# Nanobody variants on a helical face of a nucleotidyltransferase

The nanobody covered a mostly helical face of its target, a nucleotidyltransferase, where a nonpolar patch lay among charged side chains. None of these binders was made or assayed, so all structures and effects on binding are predictions.

Target sequence: MSLELGSLEKAIEALGRSLRVIEAESDSANSDLIETLRAGVVQNFEVAYEQSWKMMKRWLEANVGSVEVDGVTRRQLFRLCHESRLIDDVDAWMGFHKSRNETSHTYDAETADDVFNMAKVFLPAATDVLSRIAARND

Starting nanobody: EVQLVESGGRLVRTGGSLRLSCAASGSITDDMVYGWFRQAPGKEREVVALIYSGSPLTWHADFVKGRFTISRDNAKNTVYLQMNSLKPEDTAVYYCAAKDLDAYKRYWGQGTQVTVSS

Residues are numbered sequentially along each chain, without an antibody numbering scheme. Each trial was built on, and compared with, the best variant so far, called the working design.

## CDR1 and the nonpolar patch

Trial 1, V33F, was predicted to be strongly advantageous. In CDR1, Val33 had only grazed the target's Met118, whereas Phe33 lay against Asn117, Met118 and Val121. The larger ring probably buried nonpolar surface that valine could not reach. V33F entered the working design.

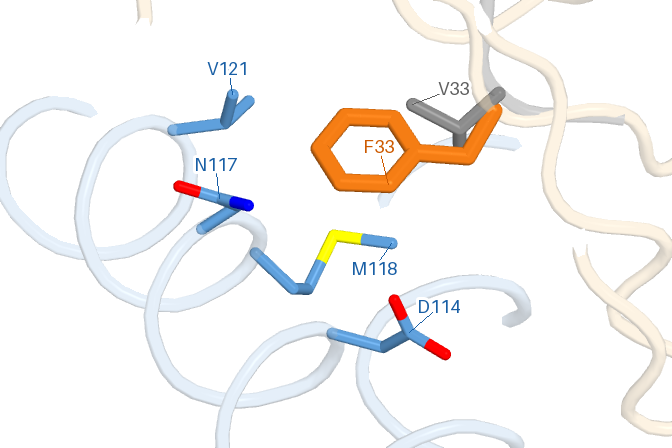
V33F beside target Asn117, Met118 and Val121, with the old side chain gray, the new one orange and target residues blue. These views use one predicted model apiece and draw its polar contacts as dashes; the text goes by what most predictions agree on, which may be fewer bonds.

## The tyrosines of CDR2 and CDR3

Y52H+R106N, in trial 2, was predicted to be severely damaging. The binder's Tyr52 had rested on target Asp91, Ala92 and Gly95, while its Arg106 touched Glu110 and formed salt bridges with Asp113 and Asp114. The variant could not be placed reliably on the target. Losing a positive charge beside that acidic cluster is a plausible cause, but neither mutation was tried alone.

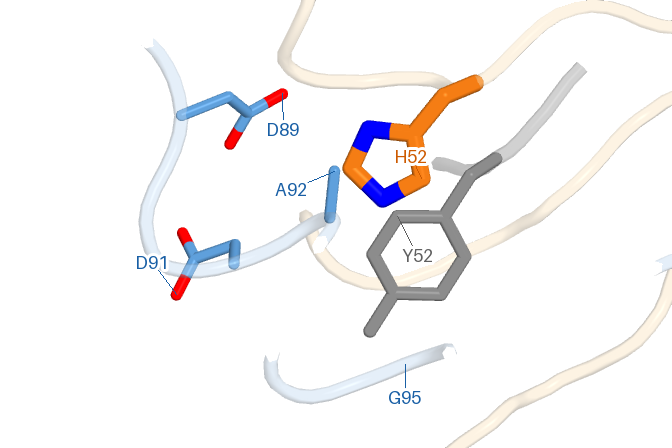
Y52H with target Asp89, Asp91, Ala92 and Gly95.

In trial 3, the prediction for Y104G was damaging. Tyr104 in CDR3 had hydrogen-bonded to the backbone of target Lys98 and leaned on Glu102. Glycine kept only a glancing contact with Glu102, and the binder's Leu101 lost touch with Lys98, suggesting that the ring also steadied the loop.

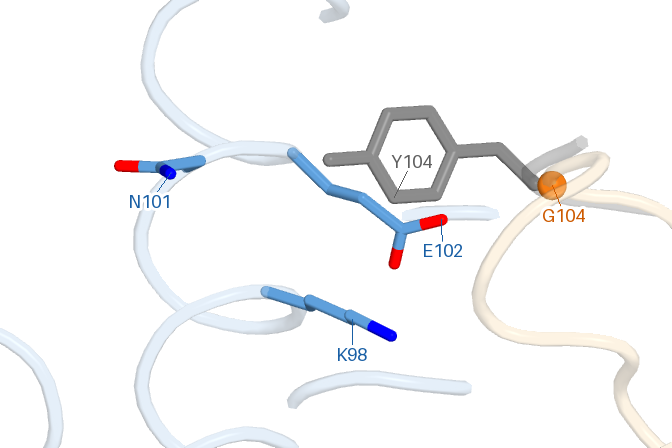
Y104G with target Lys98, Asn101 and Glu102.

## Along CDR2

Trial 4 introduced S53A, which was predicted to be tolerated, with no appreciable change. Neither serine nor alanine made a lasting contact with the target, so the hydroxyl seemed to contribute little. The working design kept Ser53.

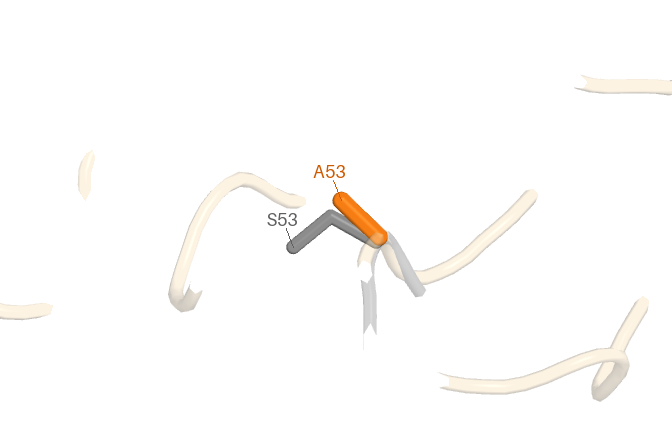
S53A, with no target residue near enough to be drawn.

G54Y+W59Y came out as neutral in the predictions for trial 5 and was not kept. The binder's Gly54 had brushed target Asp89, and Tyr54 settled against Asp91. Its Trp59 had covered target Lys120 and Val121, while Tyr59 kept Lys120 and hydrogen-bonded to Glu23. Elsewhere, the binder's Tyr52 left Asp91 and its Leu101 left Gly95 and Lys98, so gains and losses may have cancelled.

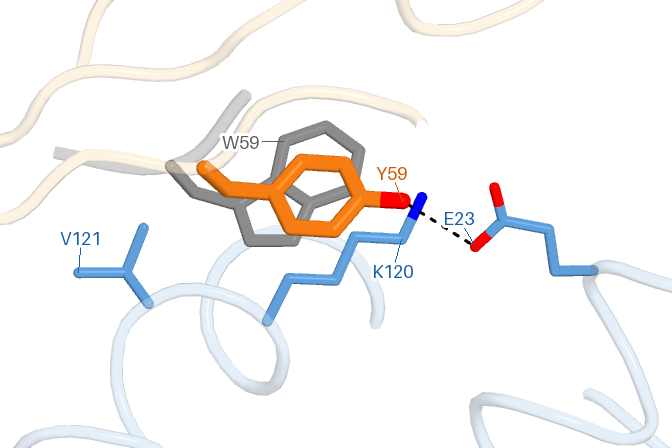
W59Y with target Glu23, Lys120 and Val121.

Trial 6, G54A+L57T, was predicted to be tolerated without benefit. The binder's Ala54 met target Asp91, where glycine had only skimmed Asp89. Its Thr57 exchanged leucine's contact with target Val121 for a hydrogen bond to Asp89 and packing against Ala92, apparently an even trade. Neither mutation was carried forward.

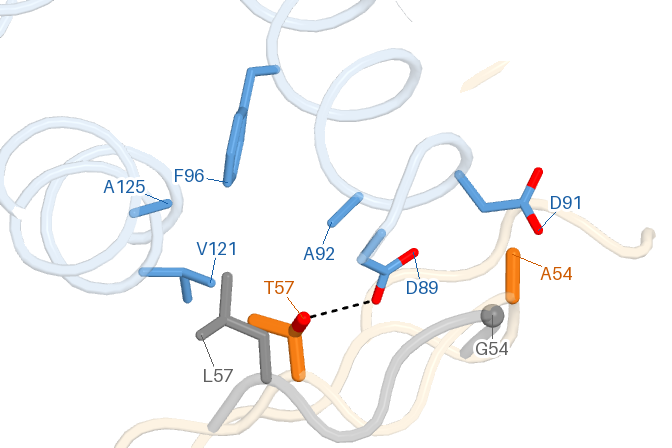
G54A+L57T with target Asp89, Asp91, Ala92 and Val121.

For L50S+W59D, in trial 7, the predicted effect was severely damaging. The binder's Leu50 and Trp59 had both covered target Lys120 and Val121, with Leu50 also reaching Asn117. No dependable model of the complex emerged. Two small polar side chains probably could not replace that hydrophobic cover, though the share due to each is unknown.

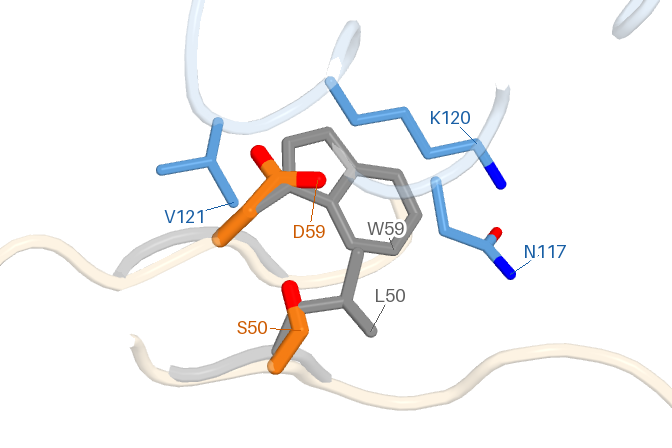
L50S+W59D laid onto the working design's pose, with target Asn117, Lys120 and Val121.

## CDR3 beside target Glu102

Y104P was predicted to be highly damaging in trial 8. Proline made no steady target contact, giving up both the tyrosine's hydrogen bond to the Lys98 backbone and its packing against Glu102. The penalty was larger than with glycine, perhaps because proline's constrained backbone also distorted CDR3.

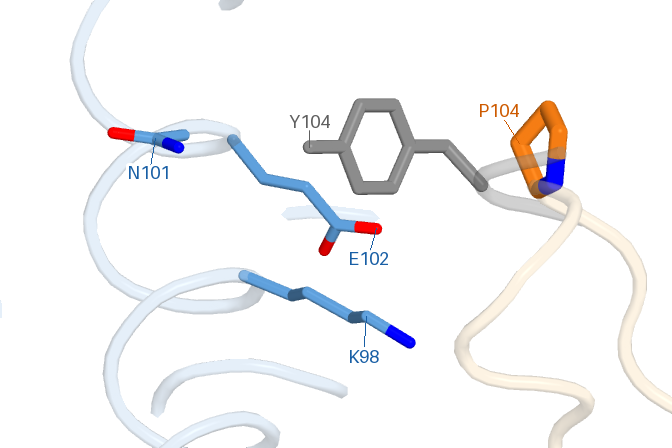
Y104P with target Lys98, Asn101 and Glu102.

## CDR2 between target Asp89 and Val121

Trial 9, Y52V, was predicted to be advantageous. The binder's Tyr52 had lain across target Asp91, Ala92 and Gly95, whereas Val52 kept Ala92 and reached Met118 and Val121. A compact, branched side chain seemed to fit the nonpolar patch better. The gain came even though the binder's Leu57 lost Val121 and its Asp31 now sat near the like charge of target Asp91. Val52 joined the working design.

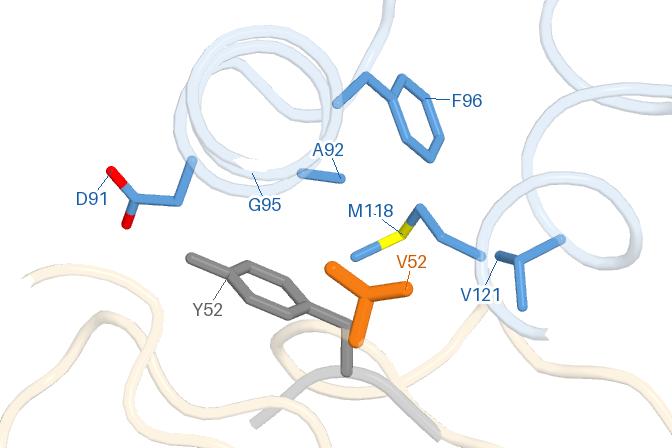
Y52V with target Asp91, Ala92, Gly95, Met118 and Val121.

In trial 10, predictions rated S55G+L57T advantageous, and both mutations were kept. The binder's Leu57 had rested on target Ala92 and Phe96. Thr57 retained Ala92 and hydrogen-bonded to Asp89 through both backbone and side chain. Gly55 lightly touched Asp89, where serine had made no steady contact, and the binder's Tyr104 lost its hydrogen bond to Lys98. Since the pair containing L57T in trial 6 was neutral, the benefit may have come from Gly55 or depended on the surrounding loop, which now included Val52.

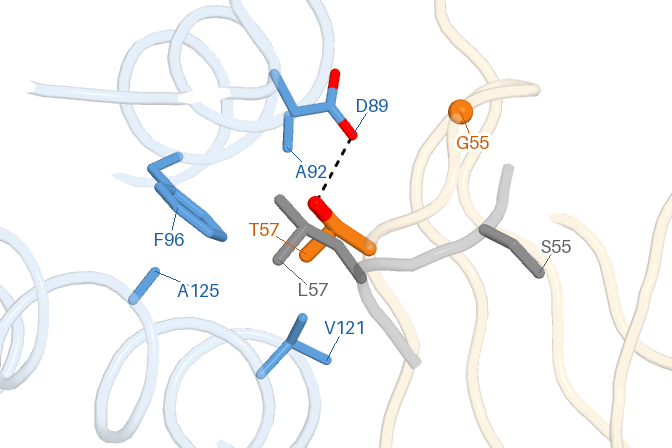
S55G+L57T with target Asp89, Ala92 and Phe96.

T57W, in trial 11, was predicted to be tolerated, with little net effect, and was not adopted. Tryptophan gave up the hydrogen bonds to target Asp89 and lay on Pro124, Ala125 and Asp128 instead. The binder's Asp31 gained target Met94 and its Asp30 met the like-charged Asp91, while its Val52, Pro56 and Leu101 lost Val121, Asp89 and Met118, respectively. The new packing may have offset those losses.

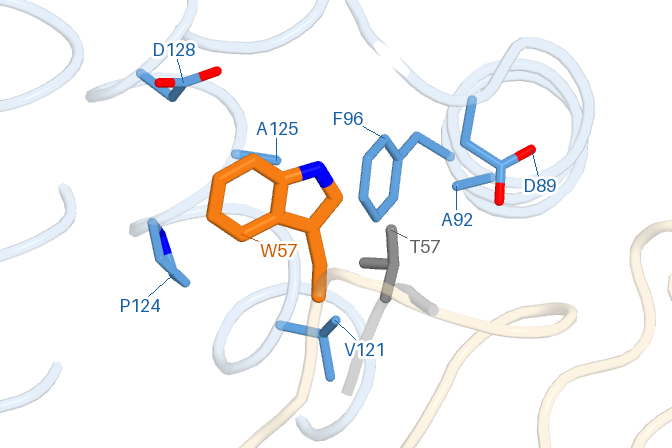
T57W with target Asp89, Pro124, Ala125 and Asp128.

## Around target Lys98 and Met118

Trial 12 combined L50K+D102K and was predicted to be severely damaging. The binder's Leu50 had sat against target Asn117 and Val121, and its Asp102 had formed a salt bridge with Lys98. The variant had no trustworthy bound position. Lys50 would put a charge on the nonpolar patch and Lys102 would face another lysine, so either or both could have been responsible.

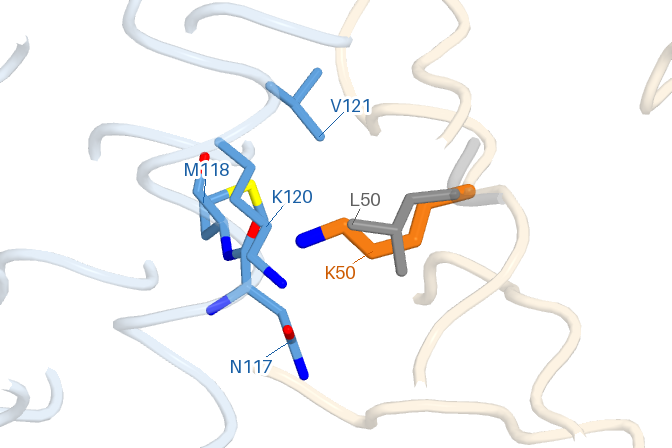
L50K laid onto the working design's pose, with target Asn117, Met118, Lys120 and Val121.

The prediction for L101I in trial 13 was damaging. Leu101 in CDR3 had spanned target Gly95, Lys98 and Met118, but isoleucine held only Lys98. The binder's Asp31 also lost a salt bridge to target Arg75. Branching nearer the backbone probably kept this equally sized side chain from filling the same space.

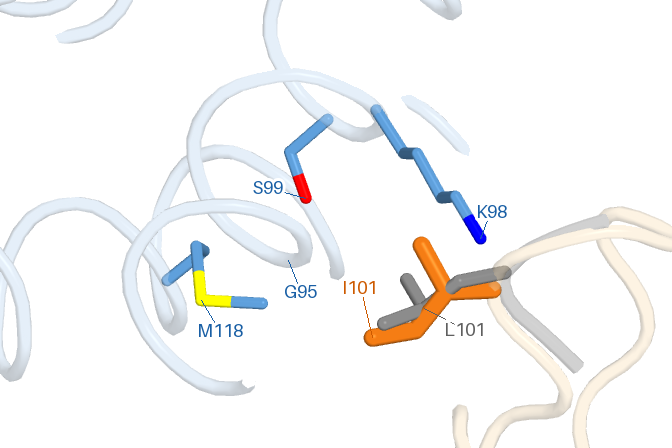
L101I with target Gly95, Lys98, Ser99 and Met118.

## The turn and base of CDR2

Trial 14, S53A+G54A, was predicted to be neutral and left the working design unchanged. The binder's Ala53 sat against target Asp91, which serine had only brushed, and position 54 had no steady contact before or after. These turn positions appeared to carry little of the interface.

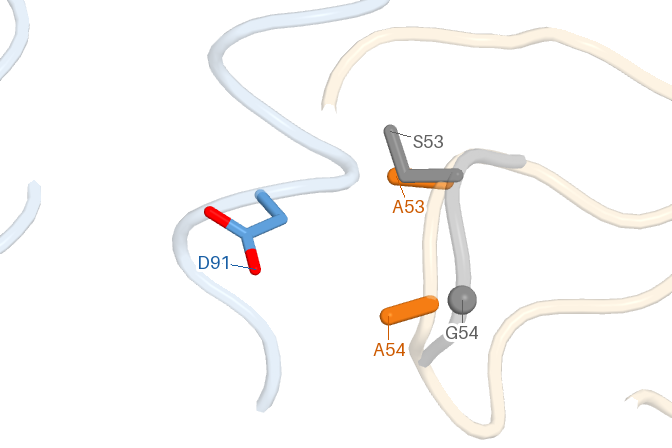
S53A+G54A with target Asp91.

In trial 15, L50R was predicted to be severely damaging. The binder's Leu50 had covered target Asn117 and Val121, and with arginine the complex could not be modelled with confidence. This single mutation suggested that the site could not accommodate a long, charged side chain, consistent with the paired trials that also removed Leu50.

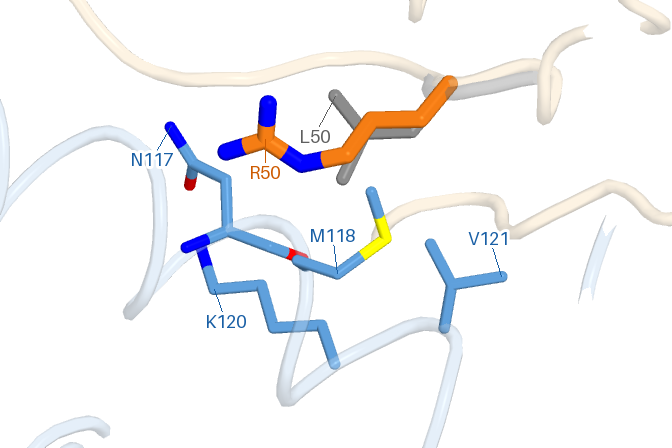
L50R laid onto the working design's pose, with target Asn117, Met118, Lys120 and Val121.

## The whole interface

The best design was that of trial 10, carrying V33F+Y52V+S55G+L57T. It ranked far above the start in the predictions, and its interface was modelled with confidence.

Final nanobody: EVQLVESGGRLVRTGGSLRLSCAASGSITDDMFYGWFRQAPGKEREVVALIVSGGPTTWHADFVKGRFTISRDNAKNTVYLQMNSLKPEDTAVYYCAAKDLDAYKRYWGQGTQVTVSS

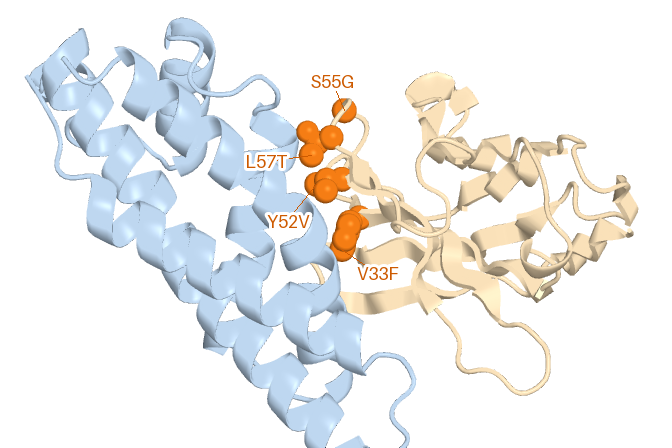
The final complex, with the target pale blue, the binder pale orange and side chains that differ from the start as orange spheres.

The predictions favored well-fitted hydrophobic cover over target Ala92, Asn117, Met118 and Val121. On the binder, that meant an aromatic ring at 33, a compact valine at 52 and leucines at 50 and 101, with Trp59 alongside. Tyrosine was also favored at 104, against target Glu102. Gly55 with Thr57 suited the target's Asp89 loop, although position 57 also accepted tryptophan and positions 53 and 54 were permissive.

Around this core, the modelled charges were complementary. The binder's Asp31 paired with target Arg75 and Lys98, its Asp102 with Lys98, its Lys99 with Glu102 and Asp114, and its Arg106 with Asp113 and Asp114, though no trial isolated these residues. The predictions argued against arginine at binder position 50, and probably other polar residues there, as well as isoleucine at 101 and glycine or proline at 104.